Substitutions in a nanobody against 6,7-dimethyl-8-ribityllumazine synthase

Target, 6,7-dimethyl-8-ribityllumazine synthase: MTDTPHIMVVDARVHEDIADELARGAVAELDRAGATHIRYGVPGCLELPAAIMYAIRSMDFFTARKRFDGYVALGCVIRGETTRYETICAESARGLQDLALRYSLAVGNGILTVENREQAWARANVGSVNMGGRAARACLDMIDLKRKFRLYPR

Starting nanobody, numbered sequentially: QVQLQESGGGLVQAGGSLRLSCAASGRISSSYGMGWFRQAPGKEREFVAAISWDGSDTKYVDSVKGRFTISRDNSKNTVYLEMNSLKPEDTAVYYCGAGSMTYYRGSWRLSPLYWGQGTQVTVSS

The predicted pose of the binder on its target:
């Protein structure tokens, strides 16, 4: 591998313990790959796409800043009794996908959409499913693909 | 993989000074900050100070500002905490931590991935 990727890791802080475990897995995976990162917290999953957009807009206006090569979005949505669960899941995913397509971003999606906390922990746990680590790996794989097509970060 | 080893703790009289050291073995990502946390008996572990990889950003808990100074020597993979004007309230086990620097709600914080085993600091009146 050639250039060191620089990654924005953004996590929604509603379920802080789950978010911390997702971030631990993501950061460990980035570390193993030699990538660098900066972490940002946001209140909830609906804010994840906006935070990434802020980073993109900042790079457009302040060209001297170190640019991000990829993005890892982390969060947890636990189903409640209302349709809010479906709305948050759909709109956060759509927002991330829209950014990835419109701006050719390498985005790893580590948003857990689960029925309860036991499922959330099982998926976040670095020793088991490690969804944060998988999201980071997906981000790195998409960076590699972008570089194969010579689509350099902005 | 990464192991953190604290040293420099001990017994000191109020008003005195100590210098804590934390040496890291293994490779530490250039993205990581390092810092210090402390835990007094019967209390939760609290943040004390952190420094970014390149040393350009430092942060302190309010109760130690002006008295403690964090610094870093990347050639030795070591971070230091110079503690001056020590007070009995500073008595605690001091833990070194290394991990991500996270921005949230207007401030940067250290989110350790790795921890040391701690070193005791006791400040007598």
């Amino acid at each position: 591998m050639t250039d060191t990727p620089h990654i924005m890791v953004v996590d929604a802080r509603v379920h802080e313990d789950i978010a911390d475990e997702l971030a631990r897995g993501a950061v460990a995976e980035l570390d193993r790959a030699g990538a660098t990162h900066i972490r940002y917290g946001v209140p909830g999953c609906l804010e994840l796409p906006a935070a990434i957009m802020y980073a993109i807009r900042s790079m457009d206006f302040f060209t001297a800043r170190k640019r991000f090569d990829g993005y890892v979005a982390l969060g947890c949505v636990i189903r409640g009794e209302t349709t809010r669960y479906e709305t948050i899941c759909a709109e956060s995913a759509r927002g991330l996908q829209d950014l990835a397509l419109r701006y050719s971003l390498a985005v790893g999606n580590g948003i857990l959409t689960v029925e309860n906390r036991e499922q959330a922990w099982a998926r976040a746990n670095v020793g088991s499913v490690n969804m944060g680590g998988r999201a980071a790996r997906a981000c790195l794989d998409m960076i590699d693909l972008k570089r194969k097509f010579r689509l350099y970060p902005r | 993989q990464v192991q953190l080893q604290e040293s420099g703790g001990g017994l000191v009289q109020a008003g005195g000074s100590l210098r804590l050291s934390c040496a890291a073995s293994g490779r530490i990502s250039s993205s990581y900050g390092m810092g210090w946390f402390r835990q007094a008996p019967g209390k939760e572990r609290e943040f004390v100070a952190a420094i970014s990889w390149d040393g350009s950003d430092t942060k302190y808990v309010d109760s130690v500002k002006g008295r403690f100074t964090i610094s870093r020597d990347n050639s030795k993979n070591t971070v230091y905490l110079e503690m001056n004007s020590l007070k009995p309230e500073d008595t605690a086990v001091y833990y070194c931590g290394a991990g991500s620097m996270t921005y949230y709600r207007g401030s940067w914080r250290l989110s350790p991935l790795y921890w040391g085993q701690g070193t005791q600091v006791t400040v007598s009146s």

All structures and binding effects here are computational predictions, not measurements.

1. What happens when the binder takes Ser29→Asn in CDR1 with Ser100→Leu and Tyr104→His in CDR3? Prediction: The modelled interface deteriorates sharply, and the starting design remains the running best. Ser100 normally hydrogen-bonds to target His37, and Tyr104 rests against target Arg13, Gly41 and Val42. Leucine cannot make that side-chain bond, but the variant has no reliable pose, so the cause is uncertain.

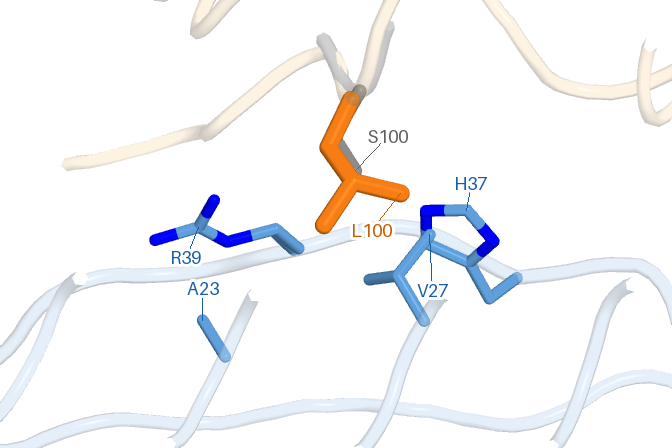
Ser100→Leu laid onto the earlier pose near target Ala23, Val27, His37 and Arg39, with the old side chain gray, the new one orange and target residues blue. The close-ups each come from a single predicted structure, whose polar contacts are dashed; a bond that most other predictions lack is treated as absent in the text.

2. How does Tyr104→Gln fare alone? Prediction: Expected binding is about the same, and the running best keeps tyrosine. Glutamine still meets target Gly41 but gives up Arg13 and Val42, while binder Thr102 loses its hydrogen bond to target Arg39. The ring's broader packing therefore seems dispensable.

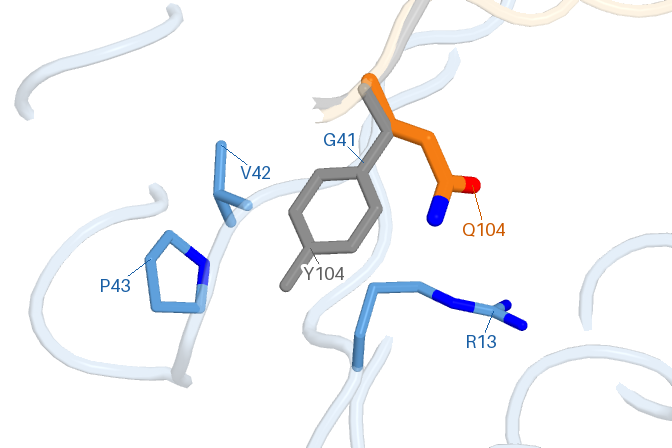
Tyr104→Gln beside target Arg13, Gly41, Val42 and Pro43.

3. What follows from Met101→Leu, Arg109→Trp and Ser111→Asp, all in CDR3? Prediction: This variant is far less likely to bind, by the model, and is dropped. In the running best, Met101 pairs its backbone with target Arg39, Ser111 grazes the same residue, and Arg109 lies near target Arg13. Removing that pairing of positive charges might look helpful, but the model cannot place the variant with confidence, leaving the loss unexplained.

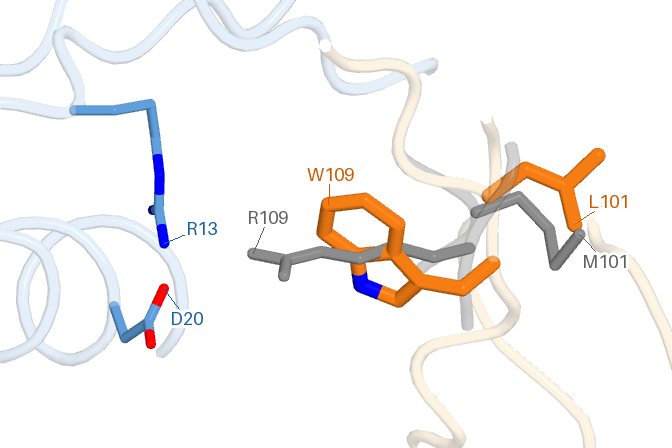
Met101→Leu and Arg109→Trp with target Arg13 and Asp20.

4. What if the adjacent CDR3 tyrosines change through Tyr103→Glu and Tyr104→Ser? Prediction: The pair is predicted to weaken binding greatly and is not kept. Tyr103 ordinarily packs against target Tyr40 while its backbone hydrogen-bonds to those of Arg39 and Gly41 on the same strand. No dependable pose remains, perhaps because the rings help hold that backbone pairing in place.

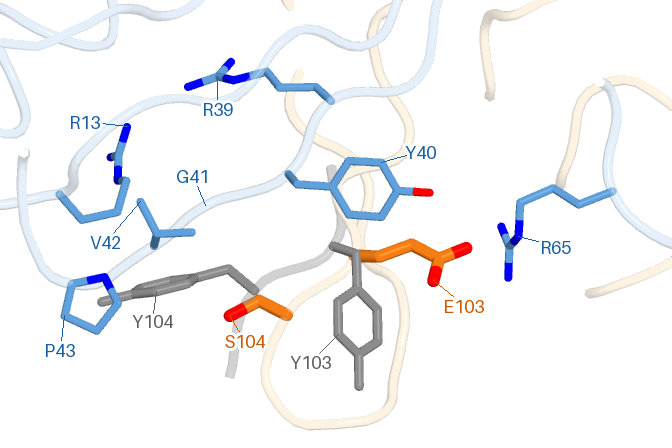
Tyr103→Glu and Tyr104→Ser near target Arg13 and Arg39 through Pro43.

5. How does the binder respond to Tyr103→Gly, Tyr104→Ser and Leu113→Glu in CDR3? Prediction: It becomes a much poorer predicted binder, so the running best stands. Both rings along the target strand disappear, and a charge replaces the leucine that brushes target Arg24. Glycine may also loosen the loop, though without a trustworthy pose this is conjecture.

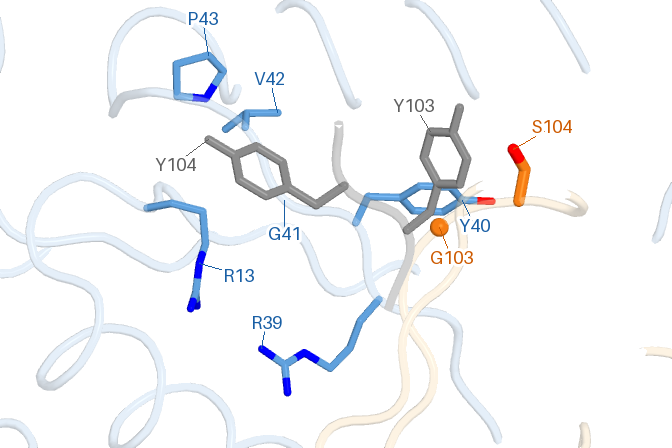
Tyr103→Gly and Tyr104→Ser laid onto the earlier pose, with target Arg13 and Arg39 through Pro43.

6. What do Trp108→Tyr and Leu113→Tyr do in CDR3? Prediction: The modelled interface improves, and this variant becomes the running best. Where Leu113 only brushes target Arg24, Tyr113 packs against Arg24 and Val27 on the target helix and hydrogen-bonds to Arg39 on the strand. Binder Tyr32 gains packing with target Asp31, although Ser100 loses its packing with target His37 and Met101 its backbone bond. Position 108 has no lasting contact either way, so a tyrosine bridging helix and strand is the likelier explanation, though it is not tested alone.

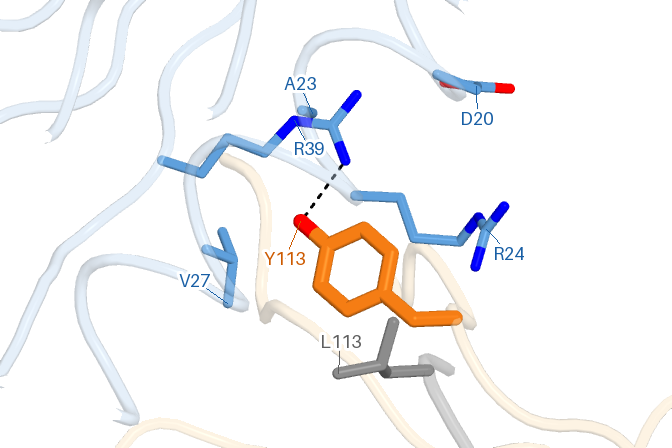
Leu113→Tyr among target Asp20, Ala23, Arg24, Val27 and Arg39.

7. What comes of combining Ser29→Asp, Tyr104→Glu and Tyr108→Leu? Prediction: A much weaker binder is expected, and the variant is set aside. Ser29 lies at the edge of target Asp31, where another carboxylate could be repelled, and Glu104 replaces a ring that lies along the strand. No convincing pose emerges to separate these possibilities.

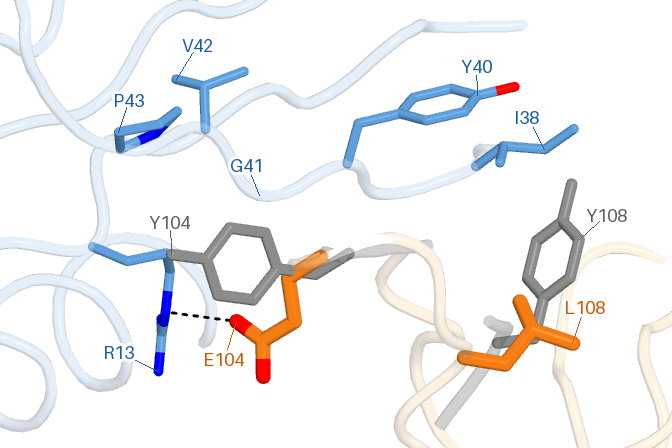
Tyr104→Glu and Tyr108→Leu with target Arg13, Ile38 and Tyr40 through Pro43.

8. What is the effect of Tyr32→Asp in CDR1? Prediction: The substitution is predicted to weaken binding and is not adopted. Tyr32 lies against target Val27, Asp31 and His37 and hydrogen-bonds to Asp31, whereas aspartate merely skims His37. The short acid probably suffers both from lost reach and from being unable to donate a hydrogen bond to the target's carboxylate.

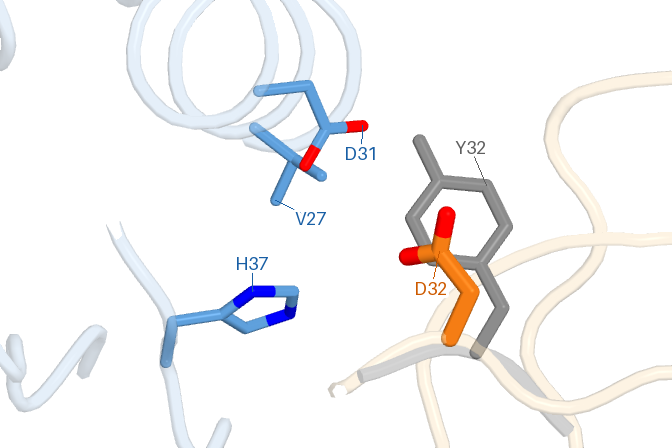
Tyr32→Asp beside target Val27, Asp31 and His37.

9. How does a larger ring, Tyr113→Trp, compare? Prediction: The variant is a poorer predicted binder, so Tyr113 stays. Tryptophan keeps the packing with target Arg24 but loses Val27 and the hydrogen bond to Arg39. Binder Ser100 also switches its hydrogen bond from target His37 to Arg39 and stops packing against the latter. Tyrosine's shape and hydroxyl apparently suit this site better than extra aromatic surface.

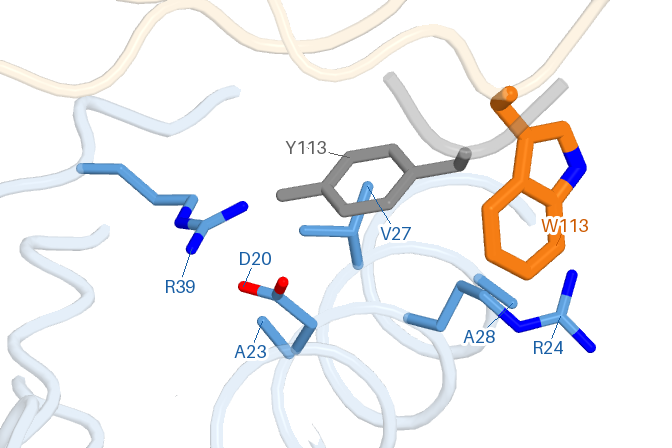
Tyr113→Trp among target Ala23, Arg24, Val27 and Arg39.

10. What does a positive charge, Tyr104→Arg, bring? Prediction: By the model, binding becomes far less likely, and the running best is unchanged. Arginine packs against target Arg13 and Gly41 and forms a salt bridge with Glu16, but it loses Val42 and puts its charge close to Arg13. Since glutamine also loses Val42 at no clear cost, repulsion plausibly outweighs the new salt bridge.

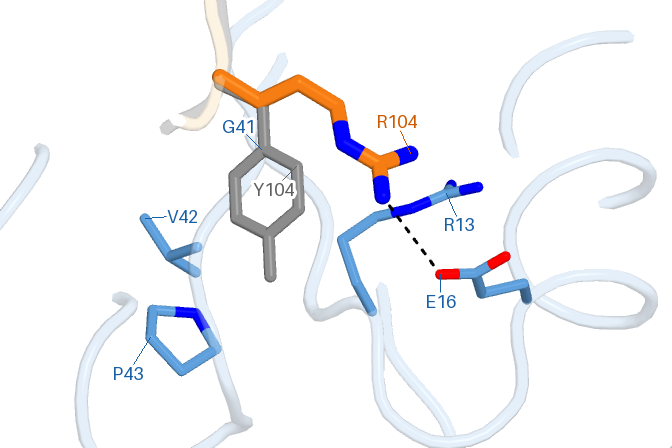
Tyr104→Arg near target Arg13, Glu16, Gly41 and Val42.

11. What happens when three hydroxyls go, through Tyr32→Phe, Tyr103→Phe and Tyr104→Leu? Prediction: The modelled interface deteriorates, and none is carried forward. Phe32 retains target Val27 and His37 but loses Asp31, hydrogen bond included. Phe103 preserves the tyrosine's contacts, while Leu104 keeps only target Gly41. Binder Ser31 also loses its bond to the backbone of target His37, despite new packing nearby. The missing hydrogen bonds are reasonable suspects, but no single substitution can be blamed.

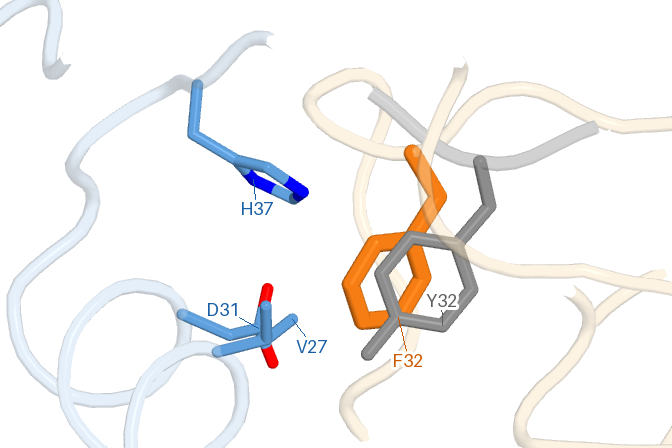
Tyr32→Phe beside target Val27, Asp31 and His37.

12. How does Asp57→Tyr in CDR2 affect the design? Prediction: It is predicted to strengthen binding and joins the running best. Neither residue makes a persistent contact with the target, and the only change elsewhere is that binder Tyr32 stops packing against target His37. The contacts do not explain this gain.

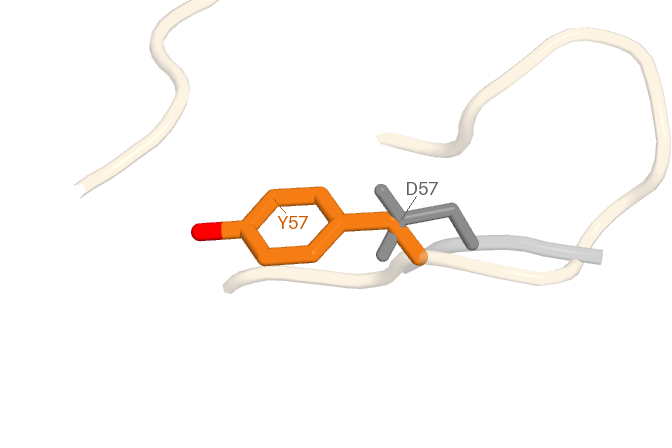
Asp57→Tyr, with no target residue near enough to draw.

13. What results from Tyr32→Gly in CDR1 with Thr102→Ile and Ser111→Phe in CDR3? Prediction: The variant is expected to be a far weaker binder and is discarded. Glycine gives up target Val27 and Asp31, and Ile102 keeps target Arg39 but loses Tyr40. Phe111 reaches target Asp20, yet the binder shifts and its Ser31 no longer packs against target His37. The new contact seems a poor exchange for those lost across both loops.

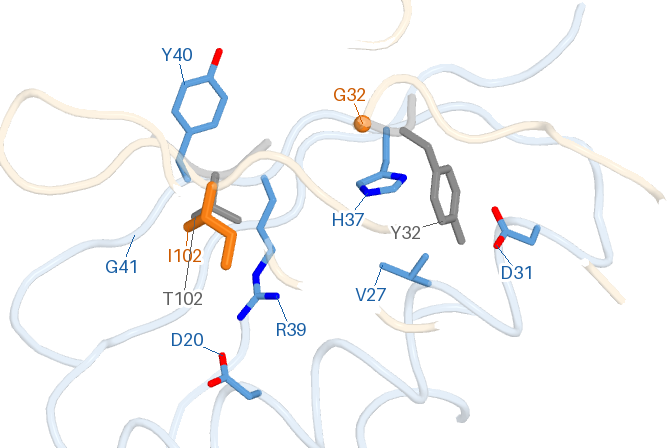
Thr102→Ile and Tyr32→Gly with target Val27, Asp31, His37, Arg39 and Tyr40.

14. What if CDR1 takes Ser29→Asn, Ser30→Thr and Tyr32→His together? Prediction: The result is a better predicted binder and the new running best. Asn29 settles against target Thr36, which serine only grazes, while position 30 stays peripheral. His32 sheds the tyrosine's packing but keeps a hydrogen bond to target Asp31. Binder Arg27 now packs against that aspartate and bonds to the backbone of target Arg32, and binder Tyr114 also hydrogen-bonds to Asp31. The gain may come from this wider polar network, with no one substitution isolated as its source.

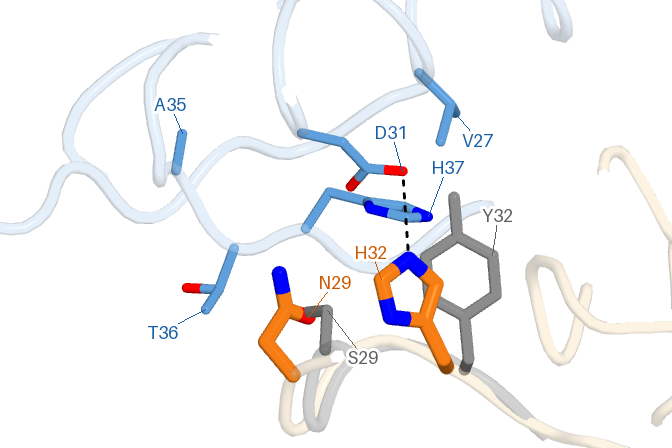
Tyr32→His and Ser29→Asn near target Val27, Asp31, Ala35, Thr36 and His37.

15. How do Asn29→Ser, Ser100→Thr and Tyr103→Phe fare as a set? Prediction: They are predicted to weaken binding greatly, so the running best holds. Ser29 loses the packing with target Thr36 and Thr100 lacks the bond to target His37, while Phe103 keeps the tyrosine's contacts. Binder Arg27, Tyr113 and Tyr114 all lose hydrogen bonds, which new ones from Ser31 and Thr102 apparently fail to offset. Even conservative substitutions can rearrange a modelled network.

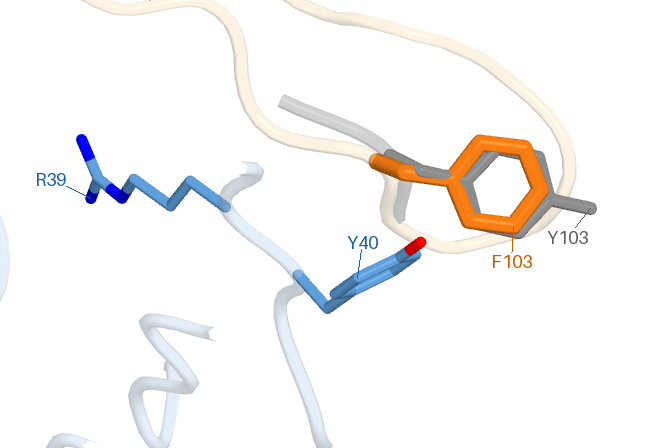
Tyr103→Phe beside target Arg39 and Tyr40.

16. What about Asn29→Ser paired with Ser111→Leu? Prediction: The modelled interface deteriorates severely, and neither is retained. Ser29 only skims target Asp31, Ala35 and Thr36, and Leu111 makes glancing contact with target Arg13, Asp20 and Arg39. Binder Arg27 stops packing against target Asp31. Both variants that restore Ser29 disturb Arg27, suggesting that asparagine helps position CDR1, although each carries other substitutions.

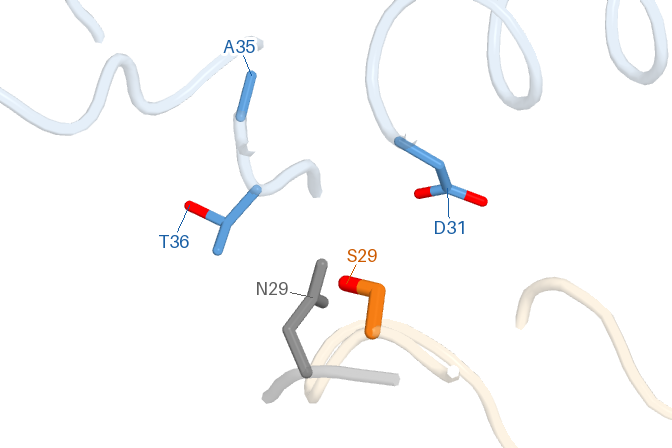
Asn29→Ser near target Asp31, Ala35 and Thr36.

17. What do the aromatic exchanges Tyr103→Trp and Tyr113→Phe produce? Prediction: The model makes this variant much less likely to bind, and both tyrosines stay. Trp103 keeps the backbone bonds and the packing with target Tyr40. Phe113 still covers target Ala23, Arg24 and Val27 but has no hydroxyl for Arg39. Losing that bond fits the result for Trp113, though a cost from the bulkier Trp103 cannot be excluded.

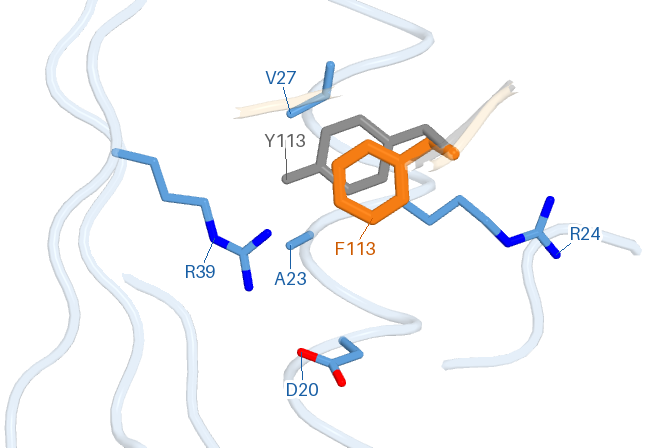
Tyr113→Phe among target Asp20, Ala23, Arg24, Val27 and Arg39.

18. Where do Asn29→Trp, Tyr103→Asp and Tyr113→Arg lead? Prediction: They give a far poorer predicted binder, which is not kept. Charges replace the rings that meet target Tyr40 and the helix, and a bulky ring replaces the asparagine beside target Thr36. Arg113 might be repelled by target Arg24 and Arg39, but the model finds no reliable arrangement in which to check.

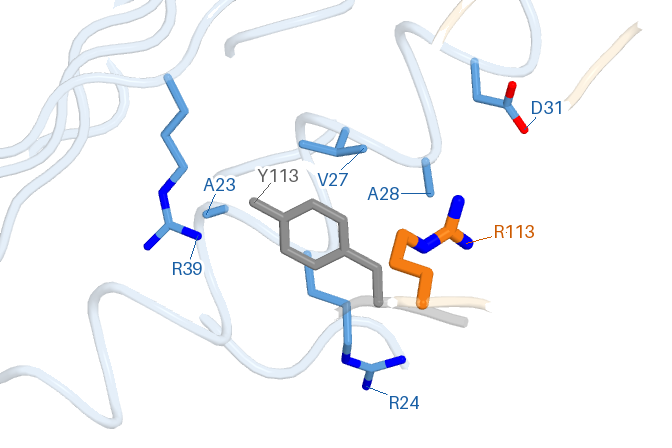
Tyr113→Arg with target Ala23, Arg24, Val27, Asp31 and Arg39.

The overall best is variant 14, a far better predicted binder than the start, with a confidently modelled interface. It carries Ser29→Asn, Ser30→Thr, Tyr32→His, Asp57→Tyr, Trp108→Tyr and Leu113→Tyr.

Final sequence: QVQLQESGGGLVQAGGSLRLSCAASGRINTSHGMGWFRQAPGKEREFVAAISWDGSYTKYVDSVKGRFTISRDNSKNTVYLEMNSLKPEDTAVYYCGAGSMTYYRGSYRLSPYYWGQGTQVTVSS

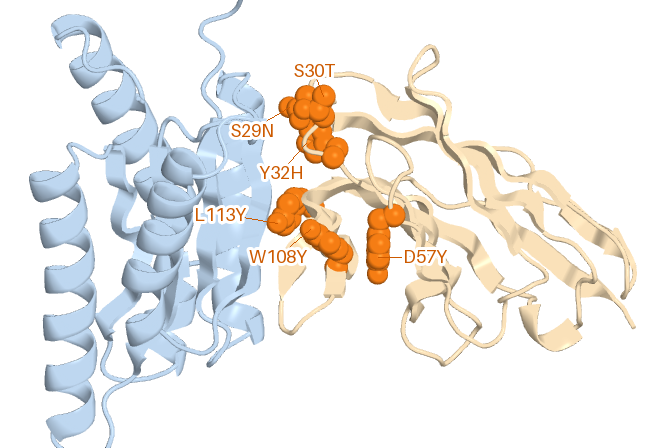
The whole final complex, with the target pale blue, the binder pale orange and side chains that differ from the start as orange spheres.

The predictions favor a binder that engages both the target strand from His37 to Val42 and the neighboring helix. In CDR3, that means tyrosine at 113, with its ring on the helix and a hydrogen bond to target Arg39, and a small serine at 100 bonding to target His37. Binder Thr102 and Tyr103 lie against target Tyr40, with Tyr103 also pairing its backbone with the strand. Other rings at 103 preserve its contacts but appear only in combinations that fare worse. Position 104 accepts neutral tyrosine or glutamine.

In CDR1, the predictions favor asparagine at 29 against target Thr36 and a hydrogen-bond donor at 32 facing target Asp31, supported by binder Arg27, Ser31 and, from CDR3, Tyr114. Tyrosine at 57 helps without a clear contact. The model disfavors aspartate at 32, arginine at 104 and tryptophan at 113. Combined substitutions also caution against removing the ring at 103 or the hydroxyl at 113.